Substitutions in a minibinder against a bacterial pyrophosphokinase

The target, bacterial 2-amino-4-hydroxy-6-hydroxymethyldihydropteridine pyrophosphokinase: MGKRVYLGLGSNLGNKEQIIKKAIDRIGERVGTVAAVSSFYKTEPWGYQSVHTFCNAAIAVDTDLSPEEVLLAVQAIERELGSKNHRKSDGSYADRLIDIDLLDYDGEVVDSYALVLPHPYMHKRTFVMEPLAEIAPQWRHPVLGKTAAEILAGLHA

The starting binder, 65 residues long: MKSEKEILEEMIEIVNEILDEAWDRLEEKYGDDEDAVFASYIADTRIRALTELEKFLKRKLRALQ

Computed backbone of the complex, before any changes:
Amino acid sequence: MGKRVYLGLGSNLGNKEQIIKKAIDRIGERVGTVAAVSSFYKTEPWGYQSVHTFCNAAIAVDTDLSPEEVLLAVQAIERELGSKNHRKSDGSYADRLIDIDLLDYDGEVVDSYALVLPHPYMHKRTFVMEPLAEIAPQWRHPVLGKTAAEILAGLHA
Amino acid sequence: MKSEKEILEEMIEIVNEILDEAWDRLEEKYGDDEDAVFASYIADTRIRALTELEKFLKRKLRALQ
């Protein structure tokens, strides 16, 4: 019996939907069984100044991996899919082919030096909460006590 | 003089350069066998430690912002 995990995916370069689909395939091969996939959402991170739009999705995965093993696996998938072509020399929020974020691991609250769960900023980010609320509107944030739908409604207010 | 933010960004870049080189060496060793590259990468405790360090540094960077 696996653990339910939610992952956020984002891409701002190339064929964004194709790379997200490829990342989901790799997650299914290497992390666990993909139980749900959100629609793909286009977002504007900075309004008119950005020359790049983001494409974001969320997925539900049932896994036998530990939180730390999931972290390592998704970062390896990021490198497999795009590490060489998308690093910026100044280290800023670089254009990356794919970002995969661990949002929640079976409702566990983790605060280690390498891993904070639930993701510490997810509740402030429409590009996270919108796709998550699509696939899991009743998911309850274990610290805030609010559902994904409630958190999203608060962001739109 | 470099700010704390600039120092953290440089440290993150260095860690990622090391991780990229490790990935490239595995690709040289295993070629097109993507599963062997992946399996060898995630099994390496040194790679795990560097991955955890990169996450810690990014957490510290976010705390400044």

The binder's three helices meet a target helix bearing L71, L72, Q75, A76 and R79, along with nearby loop residues such as R87, Y113, A114 and Y121. Residues numbered above 65 belong to the target, as do R26 and R30; all others are the binder's. Every structure and binding outcome here is computed, not measured. Each variant is built on, and compared with, the best design so far, called the parent.

1. I42V, R48Y and K55R change two residues resting on L72 and a lysine against L71 and A114. According to the prediction, the variant binds much like the parent, which stays. The packing survives, Y48 reaches E68, and R55 hydrogen-bonds to the A114 backbone, without evident net benefit.

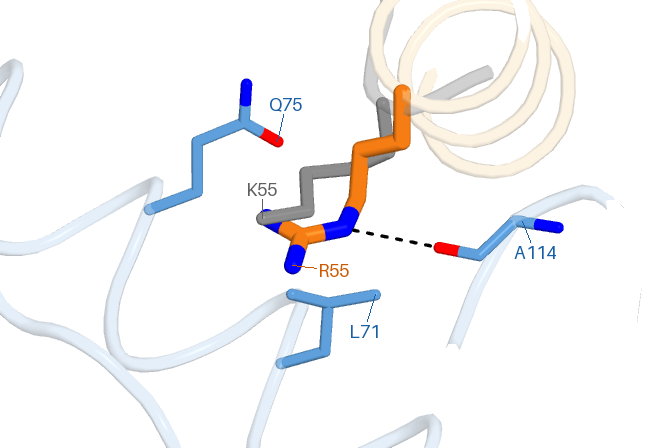
K55R near target L71, Q75 and A114, with the old side chain gray, the new one orange and target residues blue. These views use one predicted model apiece and draw its polar contacts as dashes; the text goes by what most predictions agree on, which may be fewer bonds.

2. E13W, L19V and E54K replace residues that touch G91, pack on R79 and hydrogen-bond to Q75, respectively. The target is predicted to find this a far looser partner. No reliable pose emerges, so contacts cannot identify the cause.

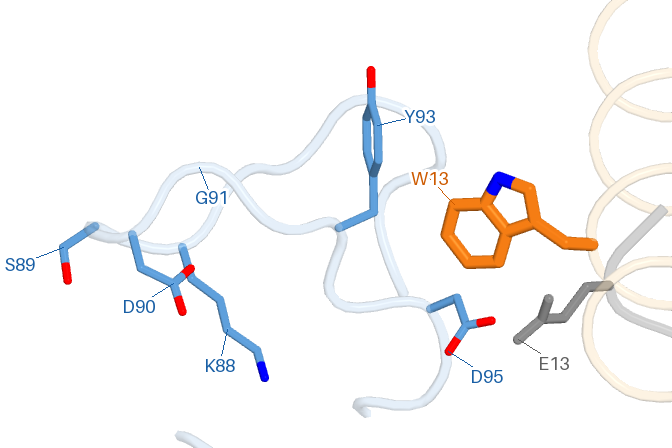
E13W near target G91 and Y93.

3. I42E, I47H and K55R alter the packing on L72, a residue that only grazes it, and the contact with L71 and A114. Predicted affinity falls steeply, and the binder's placement is uncertain. K55R was tolerated earlier, so suspicion falls on the others, perhaps the charge beside greasy L72.

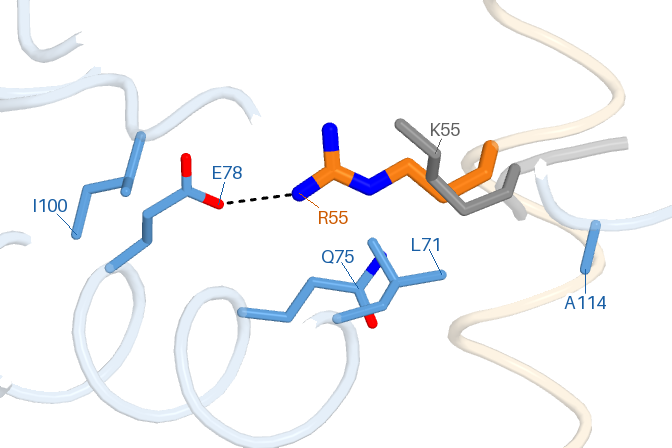
K55R near target L71, Q75 and A114.

4. N16T, L19V and E27R affect a hydrogen bond to R79, packing on R79 and a salt bridge to K84. Modelled binding trails the parent's badly, without a dependable pose. Both L19V variants fare poorly, possibly because valine is shorter and less suited to helices, but neither isolates it.

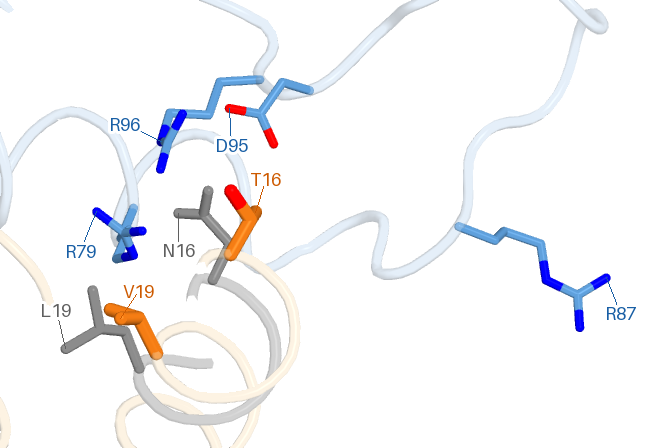
N16T and L19V near target R79, R87 and R96.

5. E13Y, Y41W and I42V change the G91 contact, a tyrosine that packs on A76 and R79 and hydrogen-bonds to the latter, and the L72 contact. The model has the variant binding about equally well, so the parent stays. Y13 lies against N85 and R87, while W41 spreads across L72, Q75, A76 and R79. Position 41 apparently has room for a larger ring.

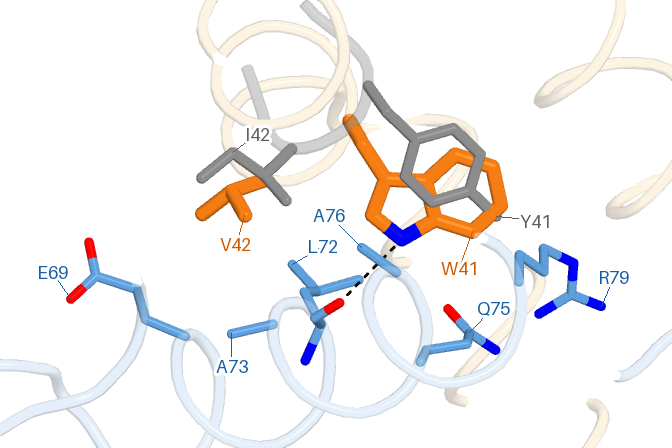
Y41W and I42V near target L72, Q75, A76 and R79.

6. D20F, E27Y and I42N replace an aspartate paired with R79 and R87, a glutamate paired with K84, and the isoleucine on L72. The target should find this a much looser partner, by the prediction. No trustworthy pose results; removing acids from a basic patch and putting an amide against leucine are both plausible costs.

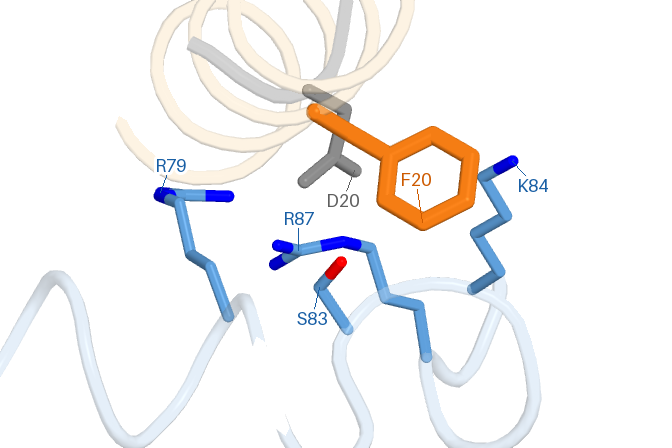
D20F, laid onto the parent's pose, near target R79, K84 and R87.

7. E13I, Y41D and E54M alter the G91 contact, the ring on A76 and R79, and the hydrogen bond to Q75. Computed affinity drops sharply, and the model cannot place the binder convincingly. Aspartate might seem a good partner for R79, but it probably cannot replace the ring's broad packing.

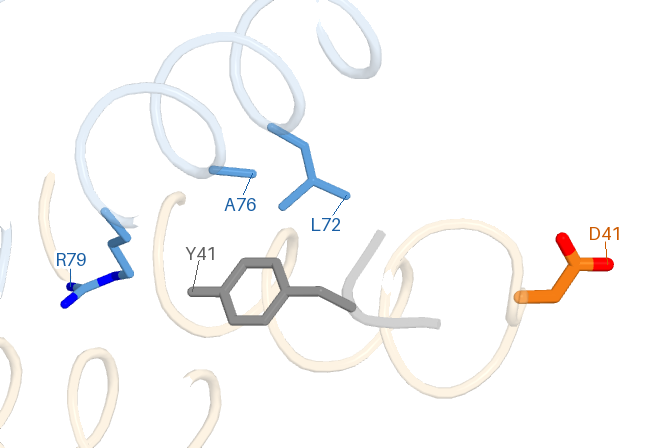
Y41D, laid onto the parent's pose, near target L72, A76 and R79.

8. E52F, K55S and A63G replace a glutamate that hydrogen-bonds to Y113 and packs there and on A114, the lysine against L71 and A114, and an alanine grazing Y121. Predicted binding surpasses the parent's, and all three carry forward. F52 spans E68, L71, L72, Y113 and A114, a largely nonpolar patch that likely suits a ring better than a charge. S55 hydrogen-bonds to the A114 backbone, and the G63 backbone to Y121, so the credit may be shared.

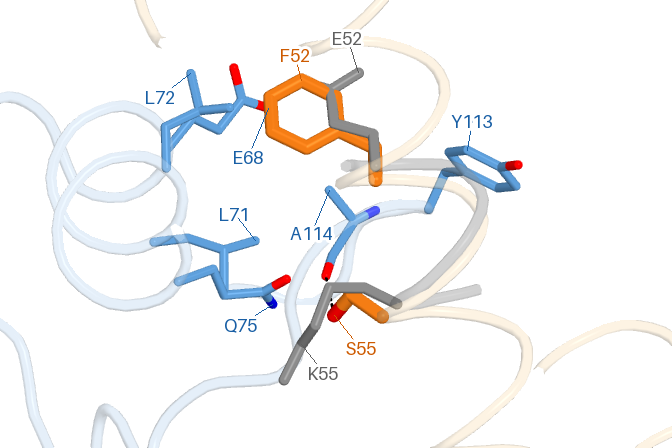
E52F and K55S near target L71, L72, Y113 and A114.

9. F52W, F56M and R59Q change that new ring, another on Y113, and an arginine touching V116 and the Y113 backbone. According to the prediction, the variant binds far worse. M56 and Q59 keep their packing partners, but W52 loses L72 and Y113, suggesting that the larger ring fits less well.

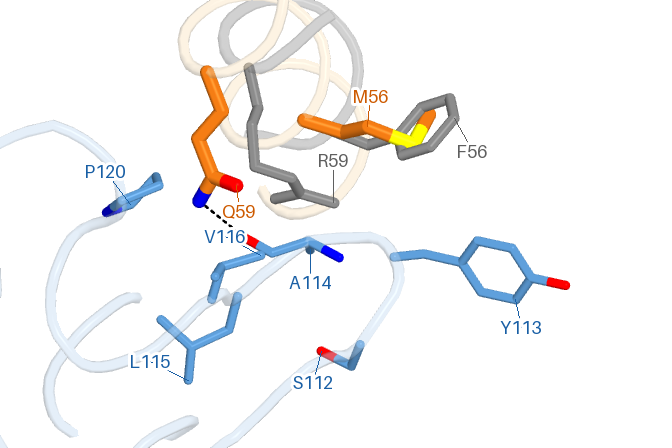
R59Q and F56M near target Y113, A114 and V116.

10. E34R, I42E and F52L affect a salt bridge to R26, a now marginal contact with L72 and A76, and the ring spanning L71 to A114. The target is expected to find this a much looser partner. R34 pairs with E80 but faces R26's like charge, and E42 makes only glancing contacts. L52 keeps just E68 and A114, so lost packing may contribute.

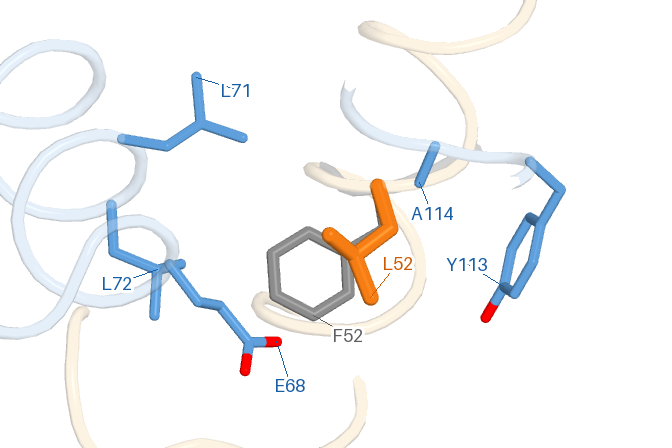
F52L near target E68, L71, L72, Y113 and A114.

11. L19M, E34D and E54Y change the packing on R79 and salt bridges to R26 and R79, respectively. Predicted affinity is essentially unchanged, and the parent stands. M19 still rests on R79, D34 makes a backbone hydrogen bond with R30, and Y54 packs on Q75. Neither lost salt bridge seems indispensable.

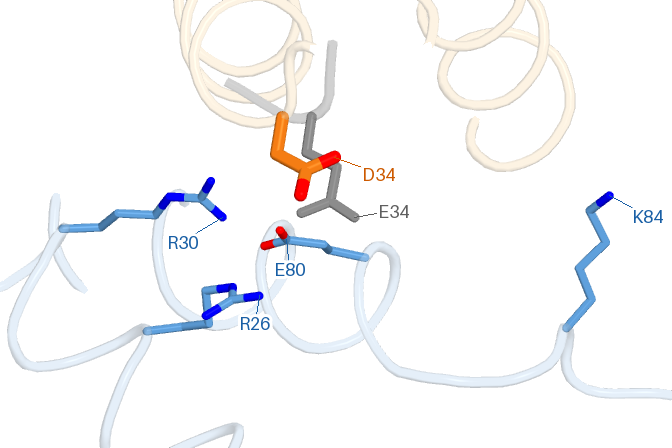
E34D near target R26, R30 and E80.

12. R25A, Y41F and R62E replace an arginine with no steady contact, the tyrosine on A76 and R79, and an arginine on Y121. Computed binding exceeds the parent's, and this becomes the new parent. E62 keeps Y121 and forms a salt bridge with R125, plausibly a better neighbor for an acid than for arginine. F41 keeps its packing without the hydroxyl, and A25 remains without a steady partner.

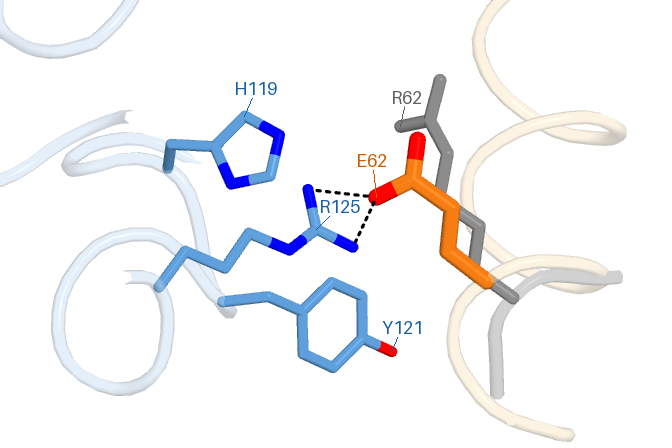
R62E near target H119, Y121 and R125.

13. N16Y, D20S and E54A replace an asparagine hydrogen-bonded to R79 and R96, an aspartate paired with both, and a glutamate paired with R79. The model has the variant binding far worse. The pose shifts: Y16 packs on both arginines, S20 hydrogen-bonds to R79, and A54 loses steady contact. Removing both acids from this basic patch is a likely cost.

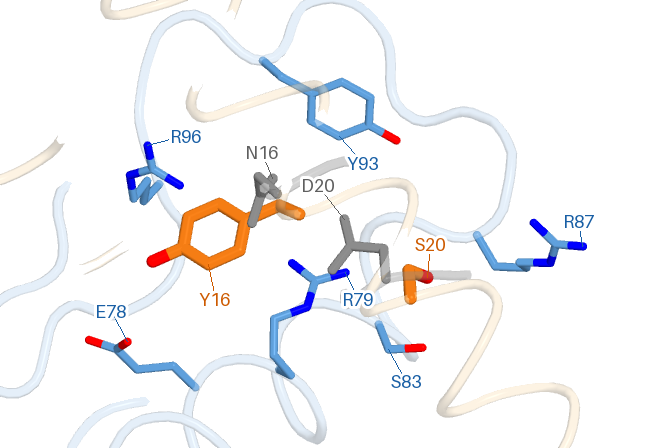
N16Y and D20S near target R79, R87 and R96.

14. N16D, T51I and E54R change the same asparagine, a threonine on L72 and Q75, and the glutamate paired with R79. The target is predicted to find this a tighter partner, and all three are kept. D16 forms a salt bridge with R79, I51 extends the packing to L71, and K58 now pairs with D99 and D101. These gains presumably outweigh placing R54 near the like charges of R79 and R96.

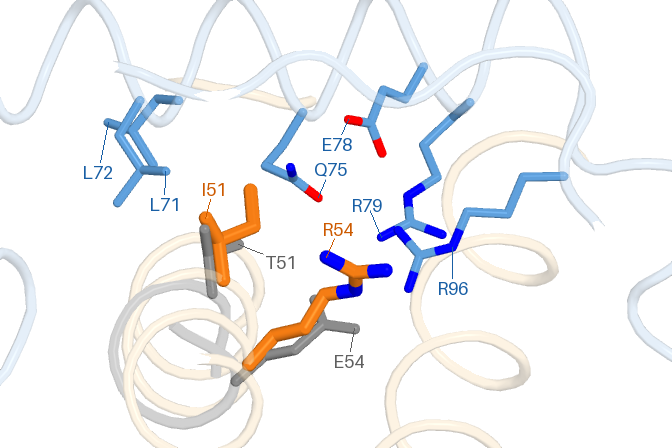
T51I and E54R near target L71, L72, Q75, R79 and R96.

15. D16R, R48L and L53F alter the new salt bridge to R79, a contact with L72, and a leucine grazing Y113. Predicted affinity weakens greatly. L48 still touches L72 and the F53 backbone bonds to Y113, but I51 and F52 both lose L72. R16 gives up the salt bridge and sits against R96, where repulsion probably adds to the damage.

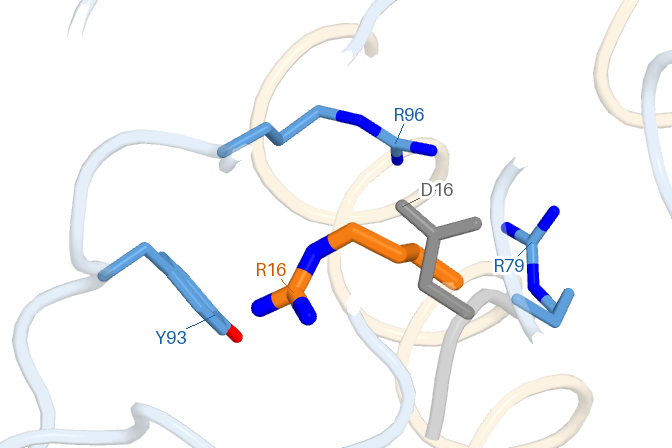
D16R near target R79, Y93 and R96.

16. E34K, F56Y and E62Q change a residue whose backbone bonds to R30, the ring on Y113, and the glutamate contacting H119, Y121 and R125. Modelled binding resembles that of the parent, which is retained. Q62 keeps all three neighbors but loses the salt bridge, and the other two keep their partners. Avoiding a positive charge at 62 may therefore matter more than supplying a negative one.

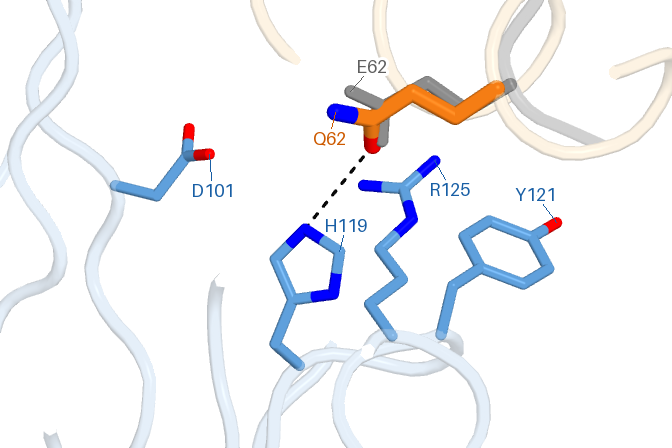
E62Q near target H119, Y121 and R125.

The best design is variant 14, predicted to bind far better than the start, with a confidently modelled interface. It carries N16D, R25A, Y41F, T51I, E52F, E54R, K55S, R62E and A63G.

Its sequence: MKSEKEILEEMIEIVDEILDEAWDALEEKYGDDEDAVFASFIADTRIRALIFLRSFLKRKLEGLQ

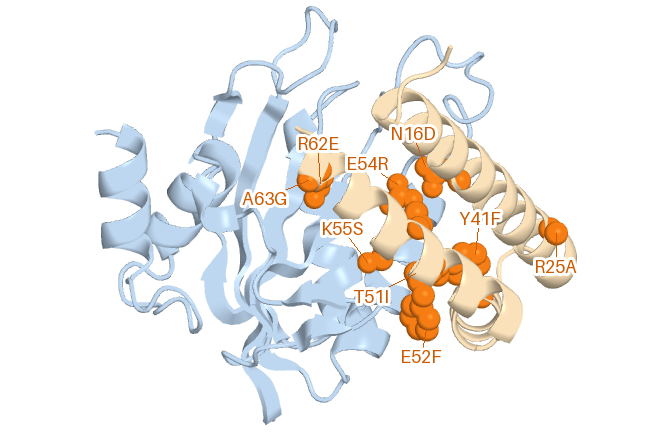
The final complex, target pale blue and binder pale orange, with side chains that differ from the start as orange spheres.

The predictions favor a nonpolar center with matched charges around it, though substitutions always came in groups and individual roles remain inferences. The center has phenylalanine at 52, isoleucine at 51 and isoleucine or valine at 42 around target L71 and L72, with aromatics at 41 on A76 and R79 and at 56 on Y113. W23 and F38, never varied, also cover A76. At the edges, the favored arrangement is acids at 16 and 20 facing R79, leucine or methionine at 19, K58 facing D99 and D101, and glutamate or glutamine at 62 beside R125. Positions 34 and 54 accept varied chemistry. The choices to avoid, seen only in variants predicted to bind much worse, are polar residues at 42, aspartate at 41, valine at 19, arginine at 16, loss of the acid at 20, and leucine or tryptophan at 52.